Scientist: The target is an archaeal CBS domain-containing protein: MRVKELMSADIVTVPSGATMKGAAGQMLHNGVGSVIVMNDGTPAGIITEMDALRVGYGTNRPFENVPVWKVMSRPLVTIEPSKTIQTAIGRMEKQGVKKLPVVSGFDLVGMLTMSDIVRNHGELLTEARNLESGHGSRDPDEWRGNDD

The starting minibinder is: MSRIERIAALVERLAERGEITEEEADRIARAFAPGMPGAEEAAAKLRRALLRFRSPEEPIENFKITLESLISLSGLEDQLPVLERAVREALSQ

Here is the predicted structure of the unmutated complex.
């Protein structure tokens, strides 16, 4: 299974000239835990809810006075859409991240999260069983921790 | 100082002489990625970043971030010495 088959194409972004108020607003409005910072049309960094908490706790400054380029994690850790899910998992583990922006050349084309991979675990088992014998699948819905 | 930081400082010096011209930007960008497969888009993006120094108001941090992103996404780290030479040559003119 390839990254492009599981990735979300709905990507929330902010420009590098935005503030943390804009970034937090995009996260809240879109119901997402992270946004990608774009600089001159190129994906440059990522801001998470945890980053917003660190800014609020650590600086006690209004978010409107904190530019995103000072907060964002950079350079961006990414994955290509043609890579395997196994490669993506390995990169997440190595880099200590749960989300990978999906980039083709310099174009941001999606987002892959560990949650996306976990959610599709049952489909992977079903596909393996169908190739072997054509038996029915099981629907593994056992763990639902509220991870970021 | 990292090489990206040196290159950014050289570009800032070039911009302080006046706007970076389209000819300068084209020459520098072409030297960075001459005809390599997959490098043409990196060169085009670098060219646009250089032209943003047409005004001294453009923060050097934006250029550093752009260059860092281009290298990270393209894997063209080995071209950084070539880029540094190209900017130094532009400064000598």
């Amino acid at each position: 299974m390839r990254v492009k088959e599981l990735m979300s194409a709905d990507i929330v972004t902010v420009p590098s000239g935005a503030t943390m108020k804009g970034a937090a607003g995009q996260m809240l409005h879109n119901g997402v835990g992270s946004v990608i910072v774009m600089n001159d049309g190129t994906p440059a960094g990522i801001i998470t809810e945890m980053d917003a908490l660190r800014v609020g706790y650590g600086t006690n400054r209004p978010f409107e006075n904190v530019p995103v380029w000072k907060v964002m994690s950079r350079p961006l850790v990414t994955i290509e859409p043609s890579k395997t899910i196994q490669t993506a998992i390995g990169r997440m583990e190595k880099q200590g991240v749960k989300k990978l922006p999906v980039v083709s050349g310099f174009d941001l084309v999606g987002m892959l999260t560990m949650s996306d991979i976990v959610r599709n675990h049952g489909e992977l088992l079903t596909e393996a069983r169908n190739l072997e014998s054509g038996h029915g699948s099981r629907d593994p819905d056992e763990w639902r921790g509220n991870d970021d | 100082m990292s090489r990206i930081e040196r290159i950014a400082a050289l570009v800032e010096r070039l911009a302080e002489r006046g706007e970076i011209t389209e000819e300068e930007a084209d020459r520098i960008a072409r030297a960075f990625a001459p005809g390599m497969p997959g490098a043409e888009e990196a060169a085009a993006k670098l060219r646009r970043a250089l032209l943003r120094f047409r005004s001294p108001e453009e923060p050097i941090e934006n250029f550093k971030i752009t260059l860092e992103s281009l290298i990270s996404l393209s894997g063209l780290e080995d071209q950084l010495p070539v880029l540094e030479r190209a900017v130094r040559e532009a400064l000598s003119q």

All structures, and all verdicts on binding, are computed rather than measured.

Can a candidate with K to M at position 45, R to H at 52 and E to L at 61 out-bind our starting template?

Colleague: No, it is predicted to fall far short. In the template, binder K45 rests against target F106, R52 forms a salt bridge with target D40, and E61 meets target W69. The candidate has no reliable placement, perhaps partly because histidine, usually neutral, replaces that bridge poorly.

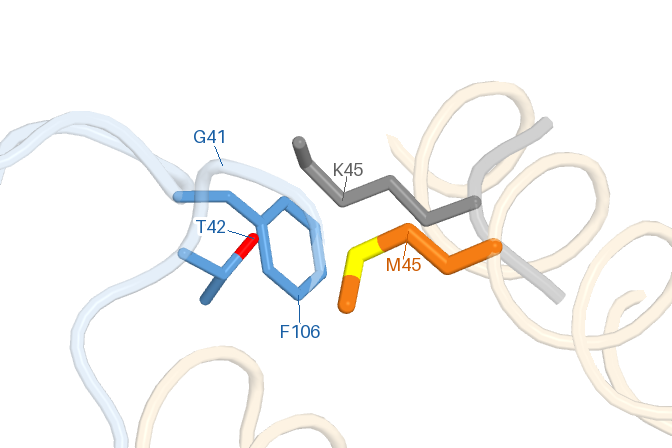
K to M at position 45 near target T42 and F106, with the old side chain gray, the new orange and target residues blue. In every panel, a dashed line is a polar contact in that particular model; the description keeps to bonds found in a majority of the models.

Scientist: Would A to M at position 42, A to F at 49, E to D at 61 and L to K at 73 make the binder better?

Colleague: Probably not; predicted binding is much worse, with no dependable pose. Binder A42 lies against target F106, and L73 against target P43, V103 and F106. Lysine's charge plausibly suits that nonpolar patch badly, though no replacement is tested alone.

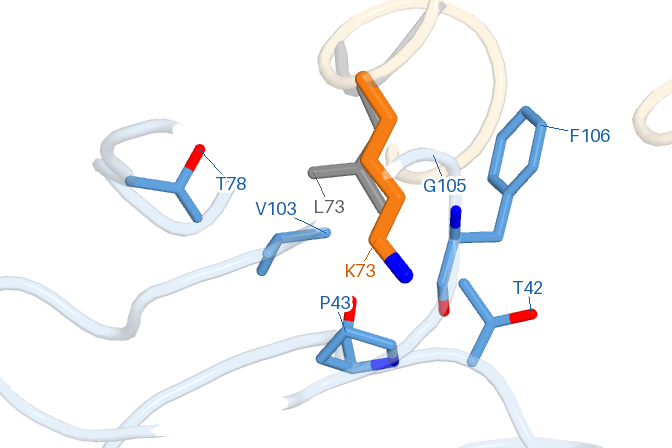
L to K at position 73, overlaid on the template's pose, near target P43, V103 and F106.

Scientist: Is A to E at position 9, with N to D at 62 and T to S at 66, an improvement or a regression?

Colleague: A predicted improvement, so this becomes the template. Binder S66 keeps the hydroxyl and the hydrogen bond to target N39, while D62 loses a backbone hydrogen bond to that residue. Binder E9 makes no lasting contact. Elsewhere, binder R48 gains a salt bridge with target D40, and E58 settles against target W69. Those gains may explain the result.

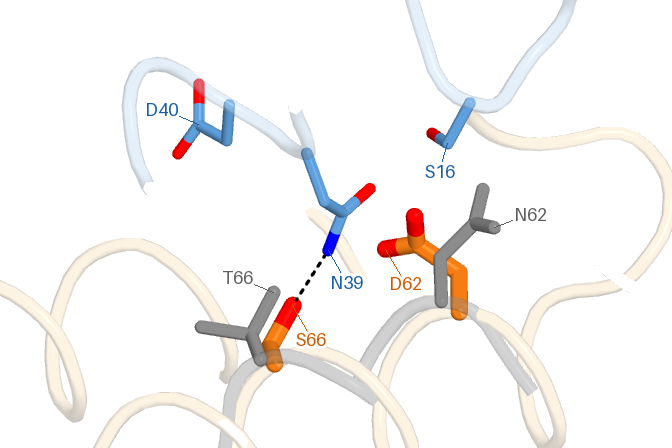
N to D at position 62 and T to S at 66, near target S16, N39 and D40.

Scientist: E to M at position 41, A to G at 42, K to G at 45 and E to K at 68: good idea or bad?

Colleague: Bad idea; modelled binding drops sharply, and the pose is uncertain. Binder positions 41, 42 and 45 normally line target F106, and glycines could loosen their helix. Binder E68 pairs with target R74, which lysine would likely repel.

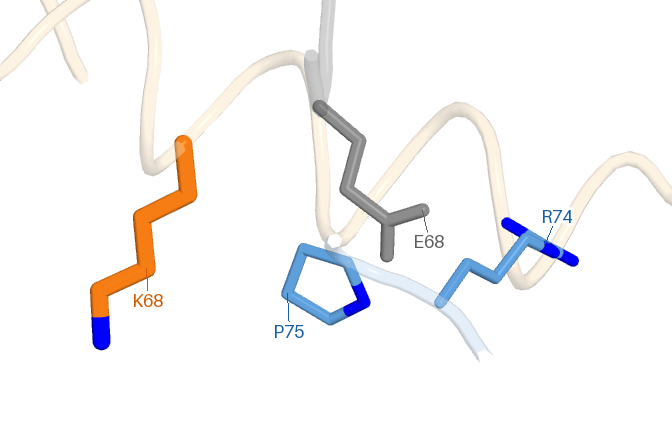
E to K at position 68, overlaid on the template's pose, near target R74 and P75.

Scientist: Is binding impaired or enhanced by R to N at position 52, D to S at 62 and S to W at 69?

Colleague: Severely impaired, in the prediction, with no convincing complex. Binder S69 only grazes target T42, P43 and A44, but tryptophan may be too large there. Shortening binder R52 could also cost its contact with target D40.

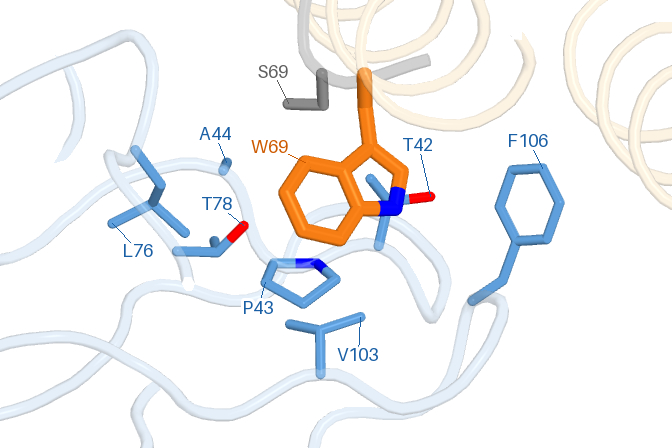
S to W at position 69, near target T42, P43 and A44.

Scientist: What happens to affinity with E to Q at position 41, S to R at 72 and L to A at 73?

Colleague: Predicted affinity falls steeply, and the new contacts are unresolved. Alanine probably cannot cover target P43, V103 and F106 as leucine does. Arginine also adds bulk where binder S72 skims target P75 and L76.

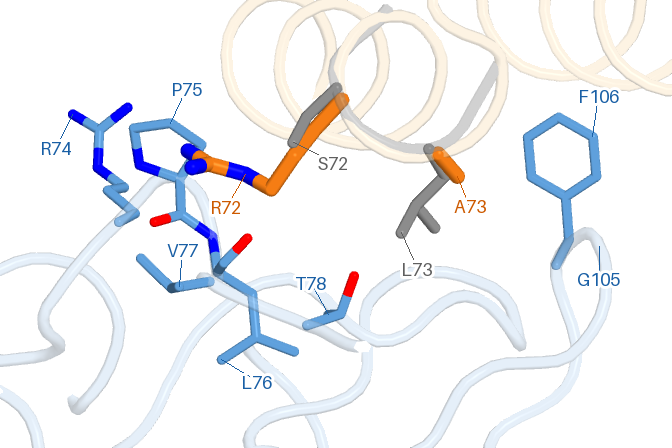
L to A at position 73 and S to R at 72, overlaid on the template's pose, near target P75, L76 and F106.

Scientist: Can a candidate with R to T at position 52, E to R at 61, I to V at 65 and E to F at 68 out-bind the template?

Colleague: No, it is expected to fall far short, and lacks a trustworthy pose. Binder I65 nestles among target N39, W69, M72 and R74, where valine may leave a gap. Phenylalanine cannot reproduce binder E68's salt bridge to target R74.

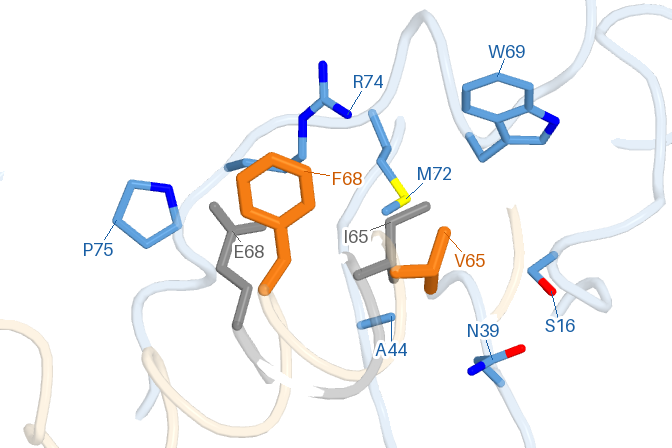
I to V at position 65 and E to F at 68, near target W69, M72 and R74.

Scientist: Would R to D at position 48, I to V at 65, L to F at 73 and S to T at 74 make the binder better?

Colleague: Probably not; computed binding is far worse, without a settled placement. Aspartate would turn binder R48's attraction to target D40 into repulsion. The other replacements reshape side chains facing target M72 or F106, so the cause may be shared.

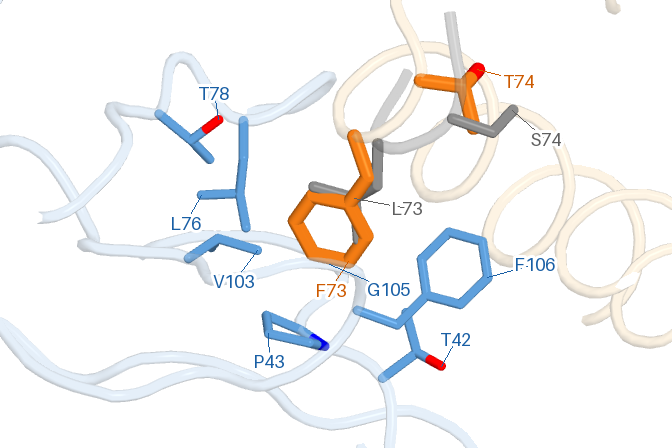
L to F at position 73 and S to T at 74, near target P43, V103 and F106.

Scientist: Is E to G at position 41, with E to Y at 58, D to L at 62 and L to E at 70, an improvement or a regression?

Colleague: A large predicted regression, with no clear docking. Binder E41 and L70 both touch target F106. Removing one side chain and charging the other may leave that ring poorly covered.

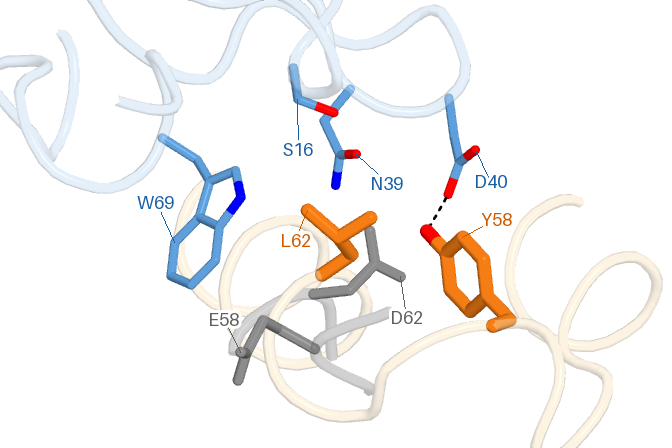
D to L at position 62 and E to Y at 58, near target S16, N39 and W69.

Scientist: E to L at position 41, K to R at 45 and L to Y at 73: good idea or bad?

Colleague: Bad idea; predicted binding drops heavily. All three still touch target F106. Binder R45 even adds a salt bridge to target D107, and Y73 a hydrogen bond to target P43's backbone. However, binder E58 loses target W69, and E68 loses target P75. The contacts don't readily explain so large a drop.

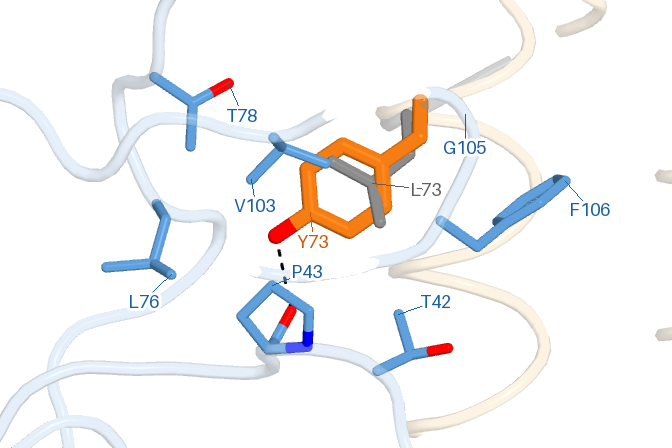
L to Y at position 73, near target P43, V103 and F106.

Scientist: Is binding impaired or enhanced by E to N at position 58, D to E at 62, E to Y at 68 and V to L at 87?

Colleague: Greatly impaired, as modelled. Binder Y68 still touches target R74 but loses the salt bridge, and N58 merely brushes target W69. Both losses plausibly matter. Binder E62 stays marginal, and L87 makes no lasting contact.

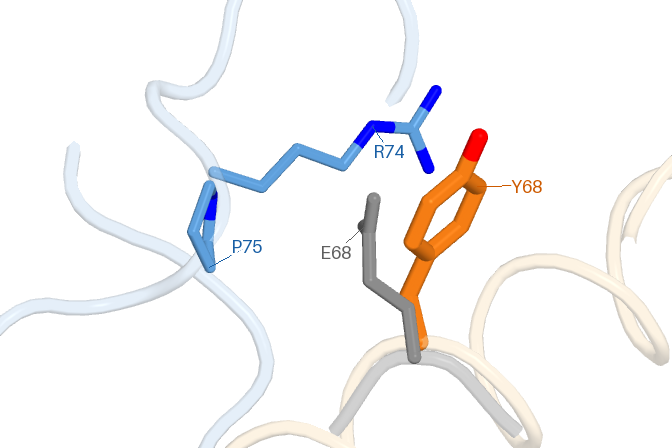
E to Y at position 68, near target R74 and P75.

Scientist: What happens to affinity with E to M at position 41, R to A at 48, E to F at 58 and S to V at 72?

Colleague: Computed affinity falls a long way. Binder M41 keeps target F106, and V72 rests on target P75. That apparently cannot offset A48 losing the bridge to target D40 and F58 leaving target W69.

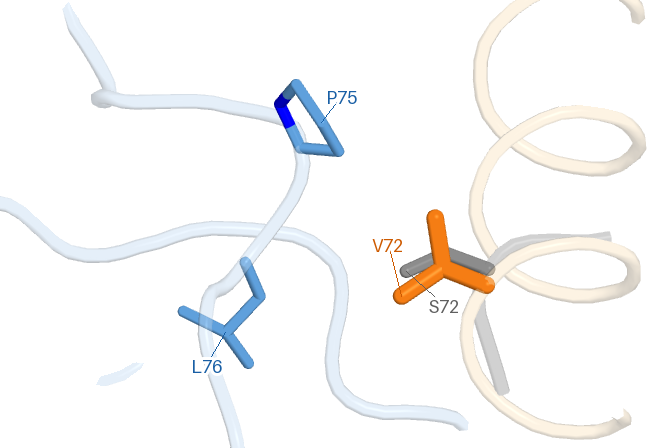
S to V at position 72, near target P75 and L76.

Scientist: Can a candidate with K to P at position 45, E to D at 58 and L to W at 73 out-bind the template?

Colleague: No, the prediction puts it far behind, with no credible pose. Proline may distort the helix and cannot supply binder K45's hydrogen bond to target T42. Tryptophan may crowd the patch around target F106.

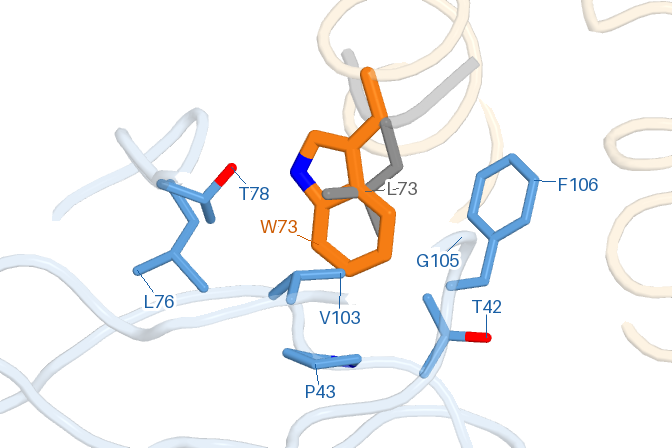
L to W at position 73, near target P43, V103 and F106.

Scientist: Would E to M at position 41, R to E at 52 and I to F at 65 make the binder better?

Colleague: Probably not; expected binding is much weaker, and the placement is unreliable. Binder E52 would bring a like charge toward target D40, while F65 may not fit isoleucine's niche beside target W69 and M72.

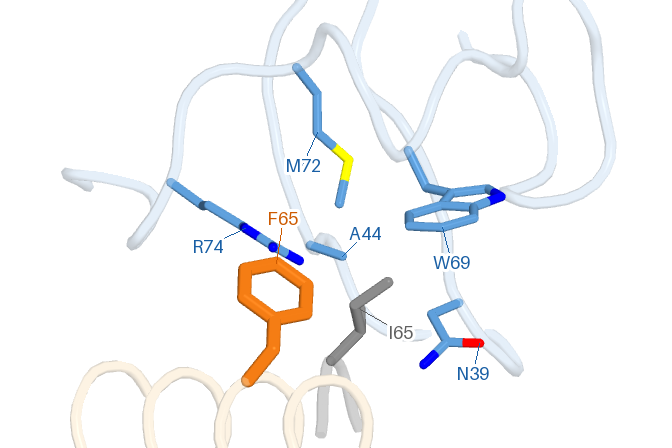
I to F at position 65, near target N39, W69, M72 and R74.

Scientist: Is A to S at position 15, with R to K at 54, E to D at 58 and Q to K at 79, an improvement or a regression?

Colleague: A predicted improvement, making this the template. Of the four, only binder D58, in a loop, steadily touches the target, keeping the contact with target W69 using a shorter acid. Binder E61 gains a salt bridge to target R74, which may help, though the much poorer candidate with binder Y73 has it too. No single replacement can be credited.

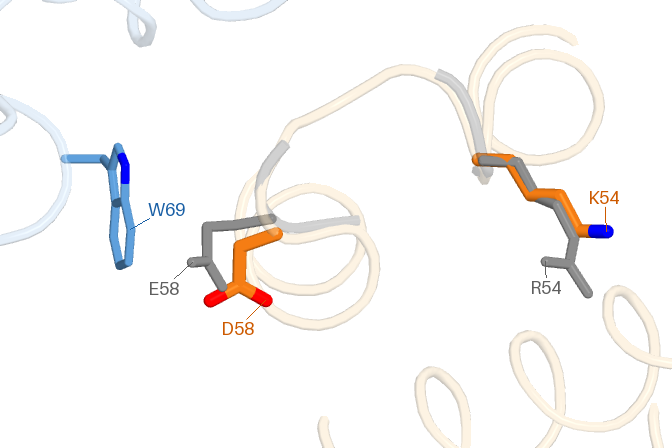
E to D at position 58 and R to K at 54, shown with target W69.

Scientist: Which design is best overall?

Colleague: This last one, predicted to bind far better than the start. It combines those four replacements with the earlier binder E9, D62 and S66: MSRIERIAELVERLSERGEITEEEADRIARAFAPGMPGAEEAAAKLRRALLRFKSPEDPIEDFKISLESLISLSGLEDKLPVLERAVREALSQ

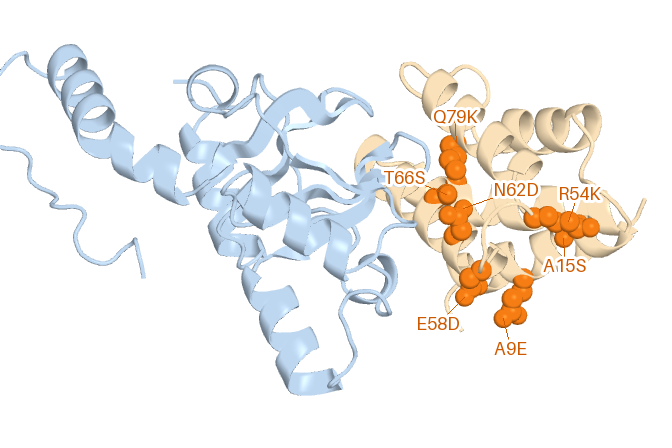
The final complex, with the target pale blue, the binder pale orange and side chains that differ from the start as orange spheres.

Scientist: What does this target want from a binder?

Colleague: The predictions favor two helices covering target F106, using binder E41, A42, K45, L70 and L73. Medium-sized aliphatic side chains appear to suit binder position 73, by target P43 and V103, and position 65, by target W69 and M72.

Around these, they favor complementary charges: binder R48 and R52 for target D40, and binder E61 and E68 for target R74. Binder K45 and S66 hydrogen-bond to target T42 and N39 respectively, and an acid at binder position 58 rests on target W69.

They disfavor candidates that remove or reverse those charges, resize binder I65 or L73, charge the leucines, or put glycine or proline in the contacting helices. Because replacements always come in groups, each preference remains an inference.